# Reshaping a minibinder for Immunity protein 22

The starting design is a 91-residue minibinder that lays its first strand along a strand of its target, the bacterial Immunity protein 22. Every structure here, and whether each change helps or hurts binding, comes from computation and has not been checked by experiment.

Target sequence: MDITPPAPNRKIHVWIGTSEQRDDDAWHSYFDLEGRGCACGFCRDTGVEWFDFDFFSSHYAGDIVDVQQVIGVVPYSDQFDVEINAACEAHGIAQANACFTMVDFDGTTRVGQRYNDLVLVGVFGFAA

Starting design: RETPYYTRYGRRRYETIREDNVLVLNSGSEYYPDKDRVIVYYDDDDNVIDVEYDPAFVDDVEIENGIAYIETEKGVFVIEGDRLKFYPYLN

Co-folded model of the target and the binder:
Amino acid sequence: MDITPPAPNRKIHVWIGTSEQRDDDAWHSYFDLEGRGCACGFCRDTGVEWFDFDFFSSHYAGDIVDVQQVIGVVPYSDQFDVEINAACEAHGIAQANACFTMVDFDGTTRVGQRYNDLVLVGVFGFAA
Amino acid sequence: RETPYYTRYGRRRYETIREDNVLVLNSGSEYYPDKDRVIVYYDDDDNVIDVEYDPAFVDDVEIENGIAYIETEKGVFVIEGDRLKFYPYLN
């Protein structure tokens, strides 16, 4: 049976790691778009004035778990499972309690840099 | 010991708690915490056997081979055992 999967046409930035912040709302305030010209931490760290929440996801587990459990909630991660596991291994991340993602994001980022205590582990292609 | 966890997809915040054979996915406010609620029931082998939902939140549910596919305005939640995945509708 010959099945050609569609070529990737989207990209997703994935941040994964461990935050010591135990307050879900405090951790998520990093993404809070204020009505005064966007001063949130994520916007400052990536050089954007705005981002589309429809392309944003985040996960905050509270407890530190095996990184595969966090990867499992990343949208479309089944399409880049090998790549994201290799990226986490390359950054020494075997356990995590949080992640966030941004689909089709064009802000300024650097793989391996920390954002809101998490590490940008990679930018992965997927088809949707 | 089932600790709730929090996920955000788009502008919605979801709280997910599983105890025994029941998982609750809740996207409500502090004053109306049960609004936009989905309740997933499992058998003893972690197969999904039923889903209760608010039709204002959920457009359709399909259960196939113990896996729940829950269609919402913003995308599809897929629940298999303890794994919850979300496939957002993208432009």

The backbones of binder Tyr6 and Arg8 hydrogen-bond to those of target Tyr60 and Ser58. Alongside, binder Arg8 and Arg13 form salt bridges with an acidic helix carrying target Asp24 and Asp25. The binder's ninth strand meets the target between Gly72 and Asp78, and binder Leu90, in the loop beyond, rests against target Arg10, Phe55, Val103 and Phe126.

Each candidate is made from, and compared with, the best design so far, called the reference.

## K74R and L84F

Binder Lys74, in a loop, forms a salt bridge with target Asp54, while binder Leu84, in the ninth strand, grazes target Val73. What happens when they become arginine and phenylalanine?

Result: Predicted binding is about the same, and the starting design remains the reference. Arg74 has no lasting contact, Phe84 only brushes target Gly72 and Val73, and binder Lys85 gains a salt bridge with target Asp78. Gains and losses may cancel.

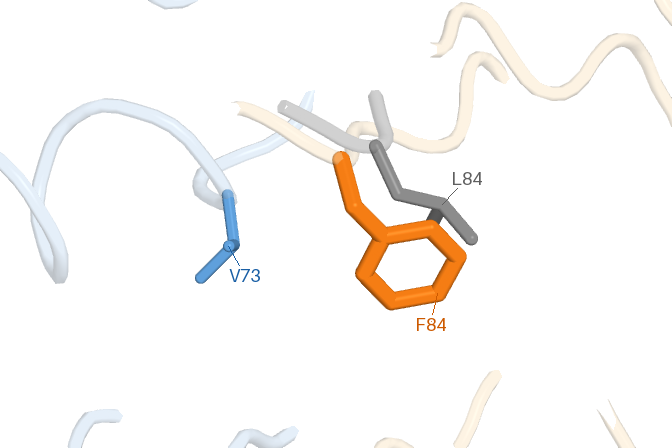
L84F beside target Val73, with the old side chain in gray, the new one in orange and the target's residues in blue. Here and below, any dashes link polar atoms that lie close in one sampled model; the text counts only contacts that most of the models share.

## F86Q

Binder Phe86, in the ninth strand, makes only glancing contact with target Pro75. How does a polar glutamine fare here?

Result: The candidate underperforms badly in silico and is dropped. It cannot be placed on the target with confidence, so there are no contacts to interpret. The ring may support the binder's own fold.

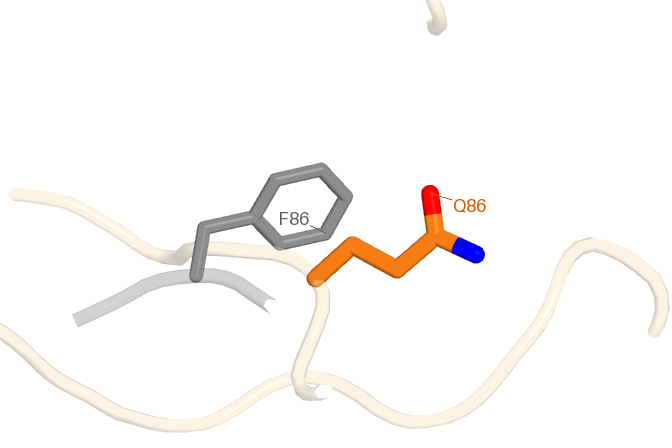
F86Q, with the candidate laid onto the reference's pose.

## K35Y and L90F

Binder Lys35 sits in a loop with no stable target contact, while binder Leu90 lies against target Arg10, Phe55, Val103 and Phe126. What do aromatic side chains at both positions do?

Result: The pair is predicted to boost binding, and this candidate becomes the reference. Phe90 keeps the leucine's partners, adds target Tyr76 and Ala128, and makes a backbone hydrogen bond to target Arg10. Tyr35 finds no regular partner. Better filling of a largely hydrophobic pocket is a plausible reason, though the two changes are not tested separately.

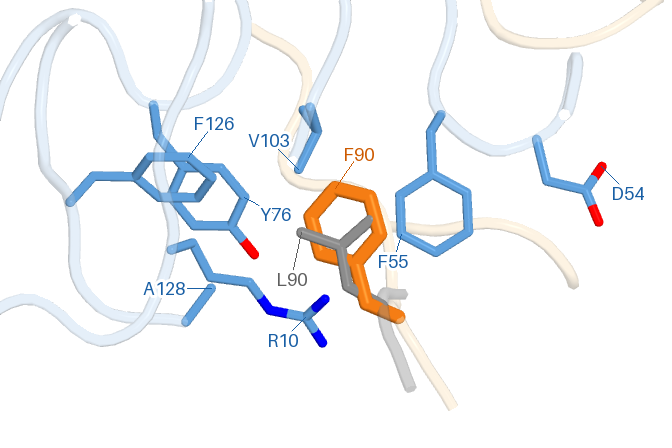
L90F among target Arg10, Phe55, Tyr76, Val103, Phe126 and Ala128.

## R8M

Besides pairing with the backbone of target Ser58, binder Arg8 forms salt bridges with target Asp24 and Asp25 and both touches and hydrogen-bonds to target His28. How does uncharged methionine compare?

Result: Methionine is predicted to diminish binding, so arginine stays. Met8 keeps the backbone pairing and lies against target His28, Phe53 and Phe56, but loses the salt bridges and the hydrogen bond to His28. Nonpolar contact apparently does not repay that loss.

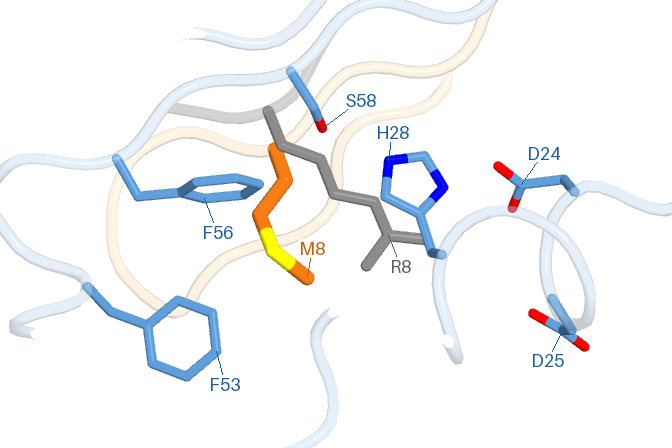
R8M with target Asp24, Asp25, His28, Phe53, Phe56 and Ser58.

## Y5I and P88L

Binder Tyr5, in the first strand, leans on target His59. Binder Pro88, in the ninth, sits against target Pro75 and Tyr76, with a backbone hydrogen bond to the latter. What follows when both become branched aliphatic residues?

Result: In silico, the candidate underperforms by a wide margin, and neither change is kept. The binder shifts on the target. Ile5 touches target His59 and Ala61, while Leu88 keeps the hydrogen bond but loses the packing. Proline's rigid ring may help seat this end of the binder, but either change could be responsible.

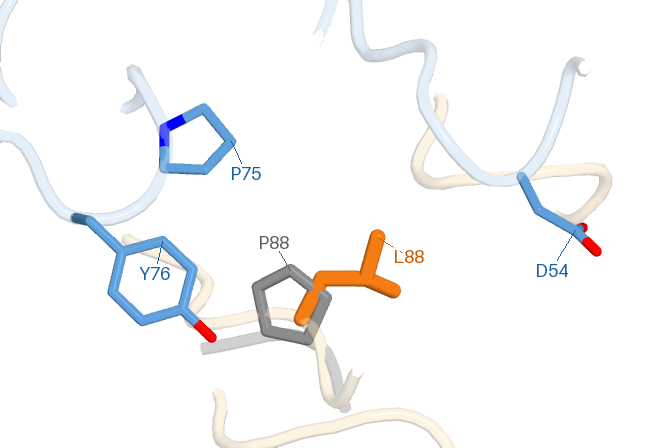
P88L near target Asp54, Pro75 and Tyr76.

## T7Q

Binder Thr7, in the first strand, hydrogen-bonds to target His59. What is the effect of glutamine, also polar but longer?

Result: This candidate outperforms the reference in silico and replaces it. Gln7 retains the hydrogen bond and also packs against target Ser58 and His59, probably thanks to its greater reach. Its neighbors adjust: binder Arg8 gains a backbone hydrogen bond to target Ser58 but gives up its salt bridge with target Asp24 and its hydrogen bond to target His28.

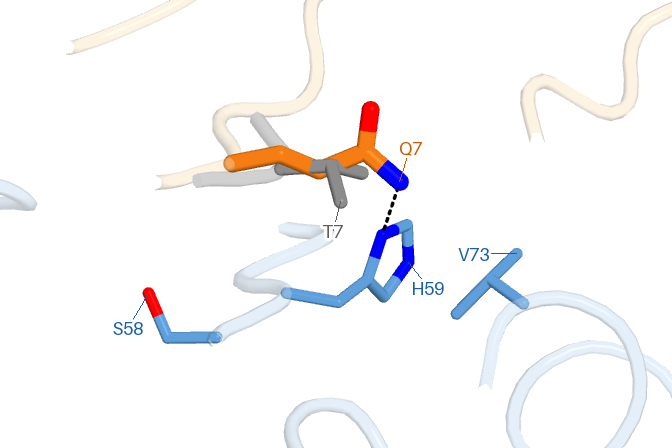
T7Q with target Ser58, His59 and Val73.

## R8K

Binder Arg8 now rests on target His28 and Phe56 and bonds through its backbone to target Ser58. What does lysine, with the same charge, do here?

Result: The change is predicted to diminish binding and is discarded. Lys8 keeps target His28 and the backbone pairing but loses target Phe56, and binder Tyr6 and Gln7 lose their hydrogen bonds to target Tyr60 and His59. Taken with methionine, this suggests that arginine's flat guanidinium group offers more than charge or length alone.

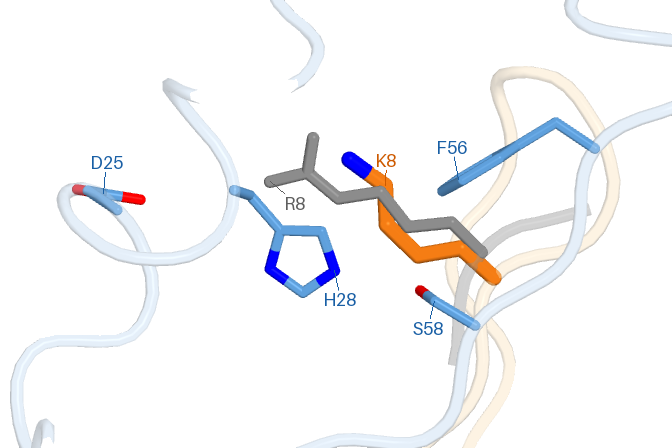
R8K with target Asp25, His28, Phe56 and Ser58.

## V24T

Binder Val24, in the third strand, has no persistent contact with the target. What comes of threonine, similar in shape but bearing a hydroxyl?

Result: Threonine underperforms in silico, so valine is retained. Thr24 does not engage the target either, yet first-strand contacts rearrange, with binder Tyr6 leaving target Asp24 and binder Gln7 leaving target Ser58. No direct contact explains the outcome, which may reflect altered packing within the binder.

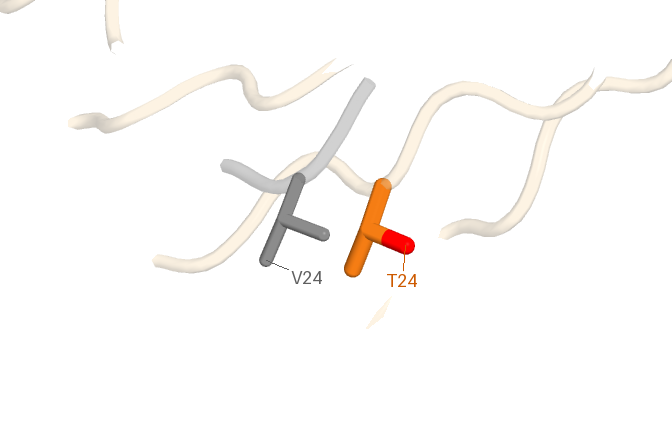
V24T, with no target residue near enough to draw.

## Y6D

Binder Tyr6 lies against target Asp24 and Tyr60 and pairs with the backbone of the latter. How does a small, acidic residue fare in its place?

Result: Aspartate is predicted to diminish binding, and the reference stands. Asp6 only skims target His59 and Tyr60, its backbone pairing is gone, and binder Gln7 loses its hydrogen bond to target His59. Removing the ring and putting a negative charge near target Asp24 probably both loosen the strand.

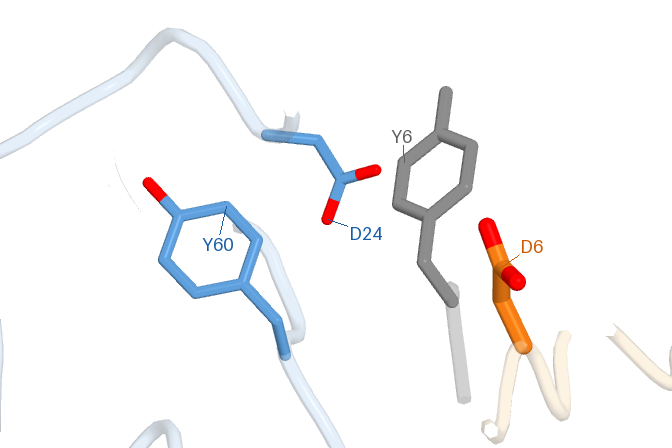
Y6D with target Asp24 and Tyr60.

## P4K

Binder Pro4, early in the first strand, lightly touches target Ala61. What happens with a flexible, positively charged lysine?

Result: The change is predicted to boost binding and joins the reference. Lys4 merely brushes target Ala61 and Gly62, while binder Arg83 gains contact with target Val73. These contacts explain little. Removing proline may relax the strand, or the added charge may suit an acidic target.

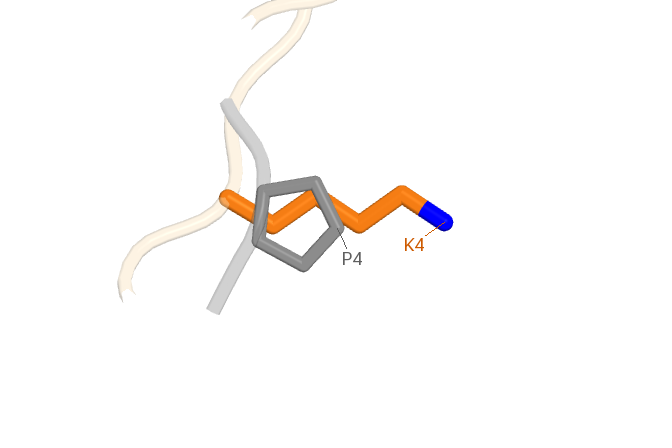
P4K, with no target residue close enough to show.

## F90A

Binder Phe90 nestles among target Arg10, Phe55, Tyr76, Val103, Phe126 and Ala128. What does trimming its side chain to a methyl group do?

Result: Alanine is predicted to diminish binding sharply and is rejected. Ala90 holds no stable contact, and binder Lys85 and Tyr87 lose their links to target Asp78. This single change suggests that the ring anchors the neighboring strand as well as filling the pocket.

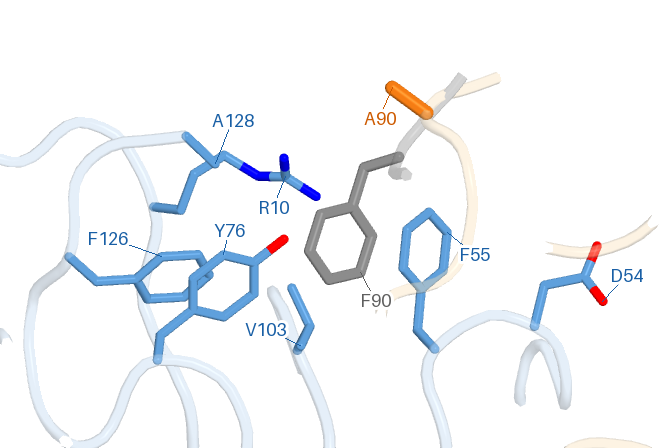
F90A among target Arg10, Phe55, Tyr76, Val103, Phe126 and Ala128.

## K74N

In the current reference, binder Lys74 has no consistent target partner. How does neutral asparagine compare in this loop?

Result: The two designs are roughly level in silico, and the reference is unchanged. Asn74 has no lasting contact either. Together with the earlier arginine candidate, this suggests that the starting salt bridge to target Asp54 matters little.

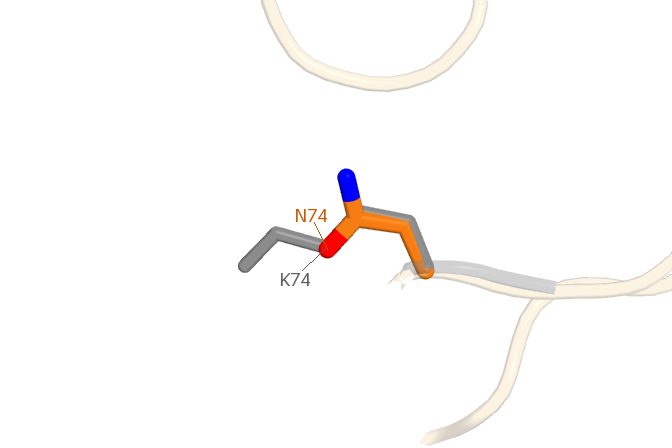
K74N, with no target residue within drawing range.

## R13E

Binder Arg13, in the second strand, forms a salt bridge with target Asp25. What follows from reversing its charge?

Result: The candidate underperforms severely in silico, so Arg13 stays. Glu13 loses the salt bridge and finds no substitute. With no other contact lost, the likely cause is that attraction to the target's acidic patch turns into repulsion.

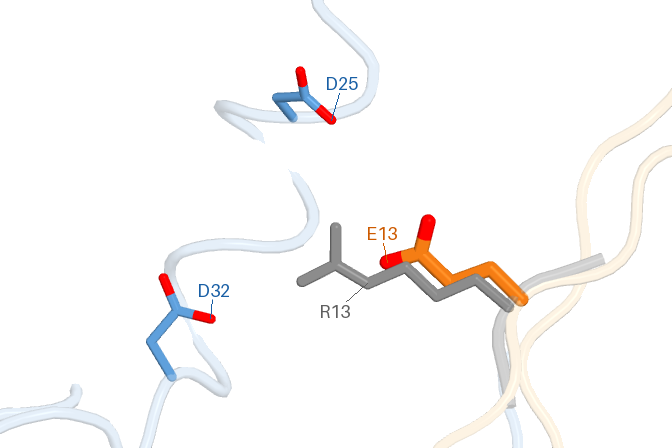
R13E near target Asp25 and Asp32.

## K85Y

Binder Lys85, in the ninth strand, runs along target Gly72 and Val73, hydrogen-bonds to target Ser77 and forms a salt bridge with target Asp78. How does tyrosine fare here?

Result: Tyrosine is predicted to diminish binding greatly and is not carried forward. Tyr85 touches only target Gly72, and binder Arg83 loses hold of target Gly72 and Val73. The neutral ring cannot form the salt bridge, and its bulk may disturb the nearby packing.

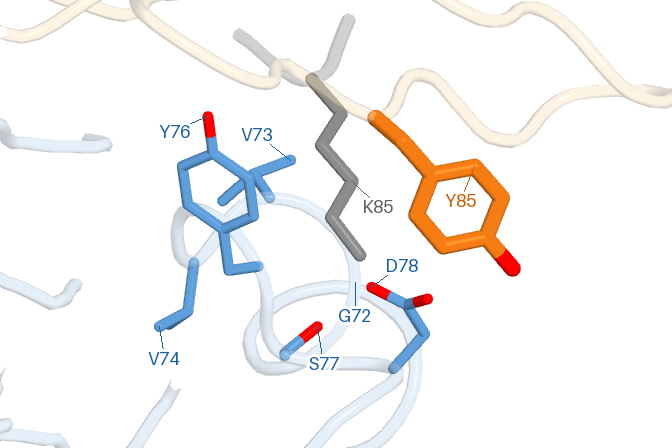
K85Y with target Gly72, Val73, Ser77 and Asp78.

## K4R and F90L

Binder Lys4 grazes target Ala61 and Gly62, while binder Phe90 occupies the pocket lined by target Arg10, Phe55, Tyr76, Val103, Phe126 and Ala128. What happens when they become arginine and leucine?

Result: The pair underperforms heavily in silico, and both changes are dropped. Arg4 just reaches target Ala61. Leu90 stays in the pocket but misses target Tyr76 and Ala128, and binder Tyr87 no longer packs against target Asp78. A less filled pocket fits the other results at position 90, although a contribution from K4R cannot be excluded.

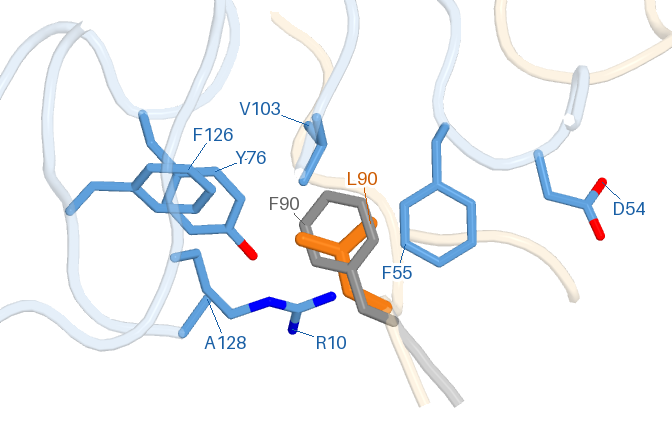
F90L among target Arg10, Phe55, Tyr76, Val103, Phe126 and Ala128.

## K85S

Binder Lys85 contacts target Gly72, Val73, Ser77 and Asp78. What does a short, polar serine do in its place?

Result: Serine is predicted to diminish binding steeply, so lysine remains. Ser85 only hydrogen-bonds to the backbone of target Gly72, and binder Tyr87 loses its contacts with target Asp78. Since both a large and a small neutral residue fare poorly, the site probably favors lysine's combination of reach and charge.

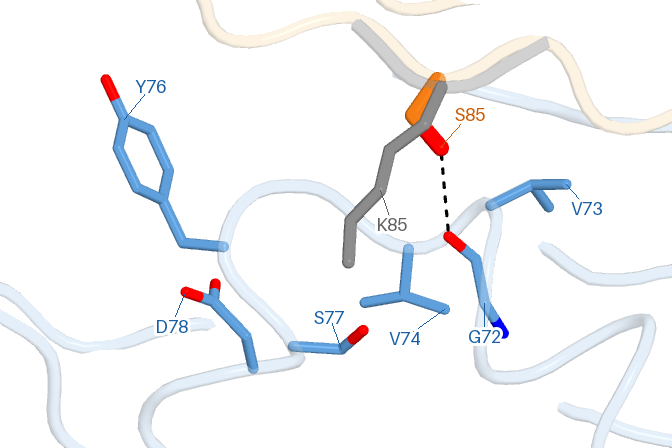
K85S with target Gly72, Val73, Ser77 and Asp78.

## The design with P4K, T7Q, K35Y and L90F

The best design overall carries these four changes. It far outperforms the starting design in silico, and its interface is predicted with confidence.

Final design: RETKYYQRYGRRRYETIREDNVLVLNSGSEYYPDYDRVIVYYDDDDNVIDVEYDPAFVDDVEIENGIAYIETEKGVFVIEGDRLKFYPYFN

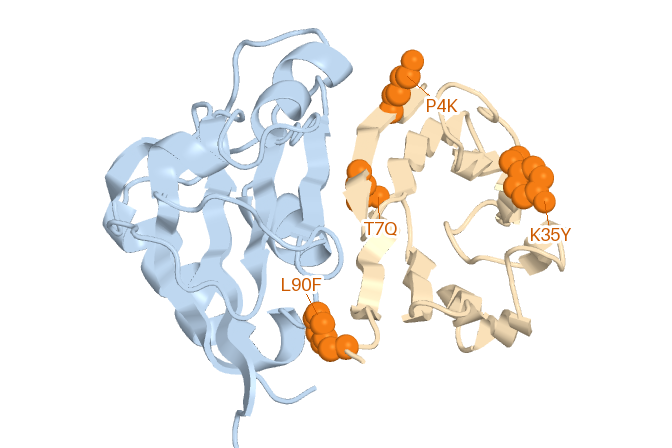
The whole final complex, with the target in pale blue, the binder in pale orange and the side chains that differ from the start as orange spheres.

## What this target wants from a binder

The predictions favor a binder strand paired with target Ser58 to Tyr60, carrying tyrosine at position 6 and a long hydrogen-bonding side chain, glutamine, at 7. Lysine is preferred to proline at binder position 4. Arginines at binder positions 8 and 13 suit the adjacent acidic patch, where they pair with target Asp32 and Asp25, respectively, in the final model.

Elsewhere, the predictions favor lysine at binder position 85, reaching target Ser77 and Asp78, and a large hydrophobic ring at 90, filling the pocket around target Phe55, Tyr76 and Phe126. Binder Tyr87 and Pro88 lie against target Tyr76 between these anchors, though neither is tested alone.

The predictions disfavor acidic residues at binder positions 6 and 13, methionine or lysine at 8, neutral replacements at 85 and a small side chain at 90. Binder position 74 appears tolerant, but little contact does not always mean freedom to change: polar replacements for binder Val24 and Phe86 are both predicted to diminish binding.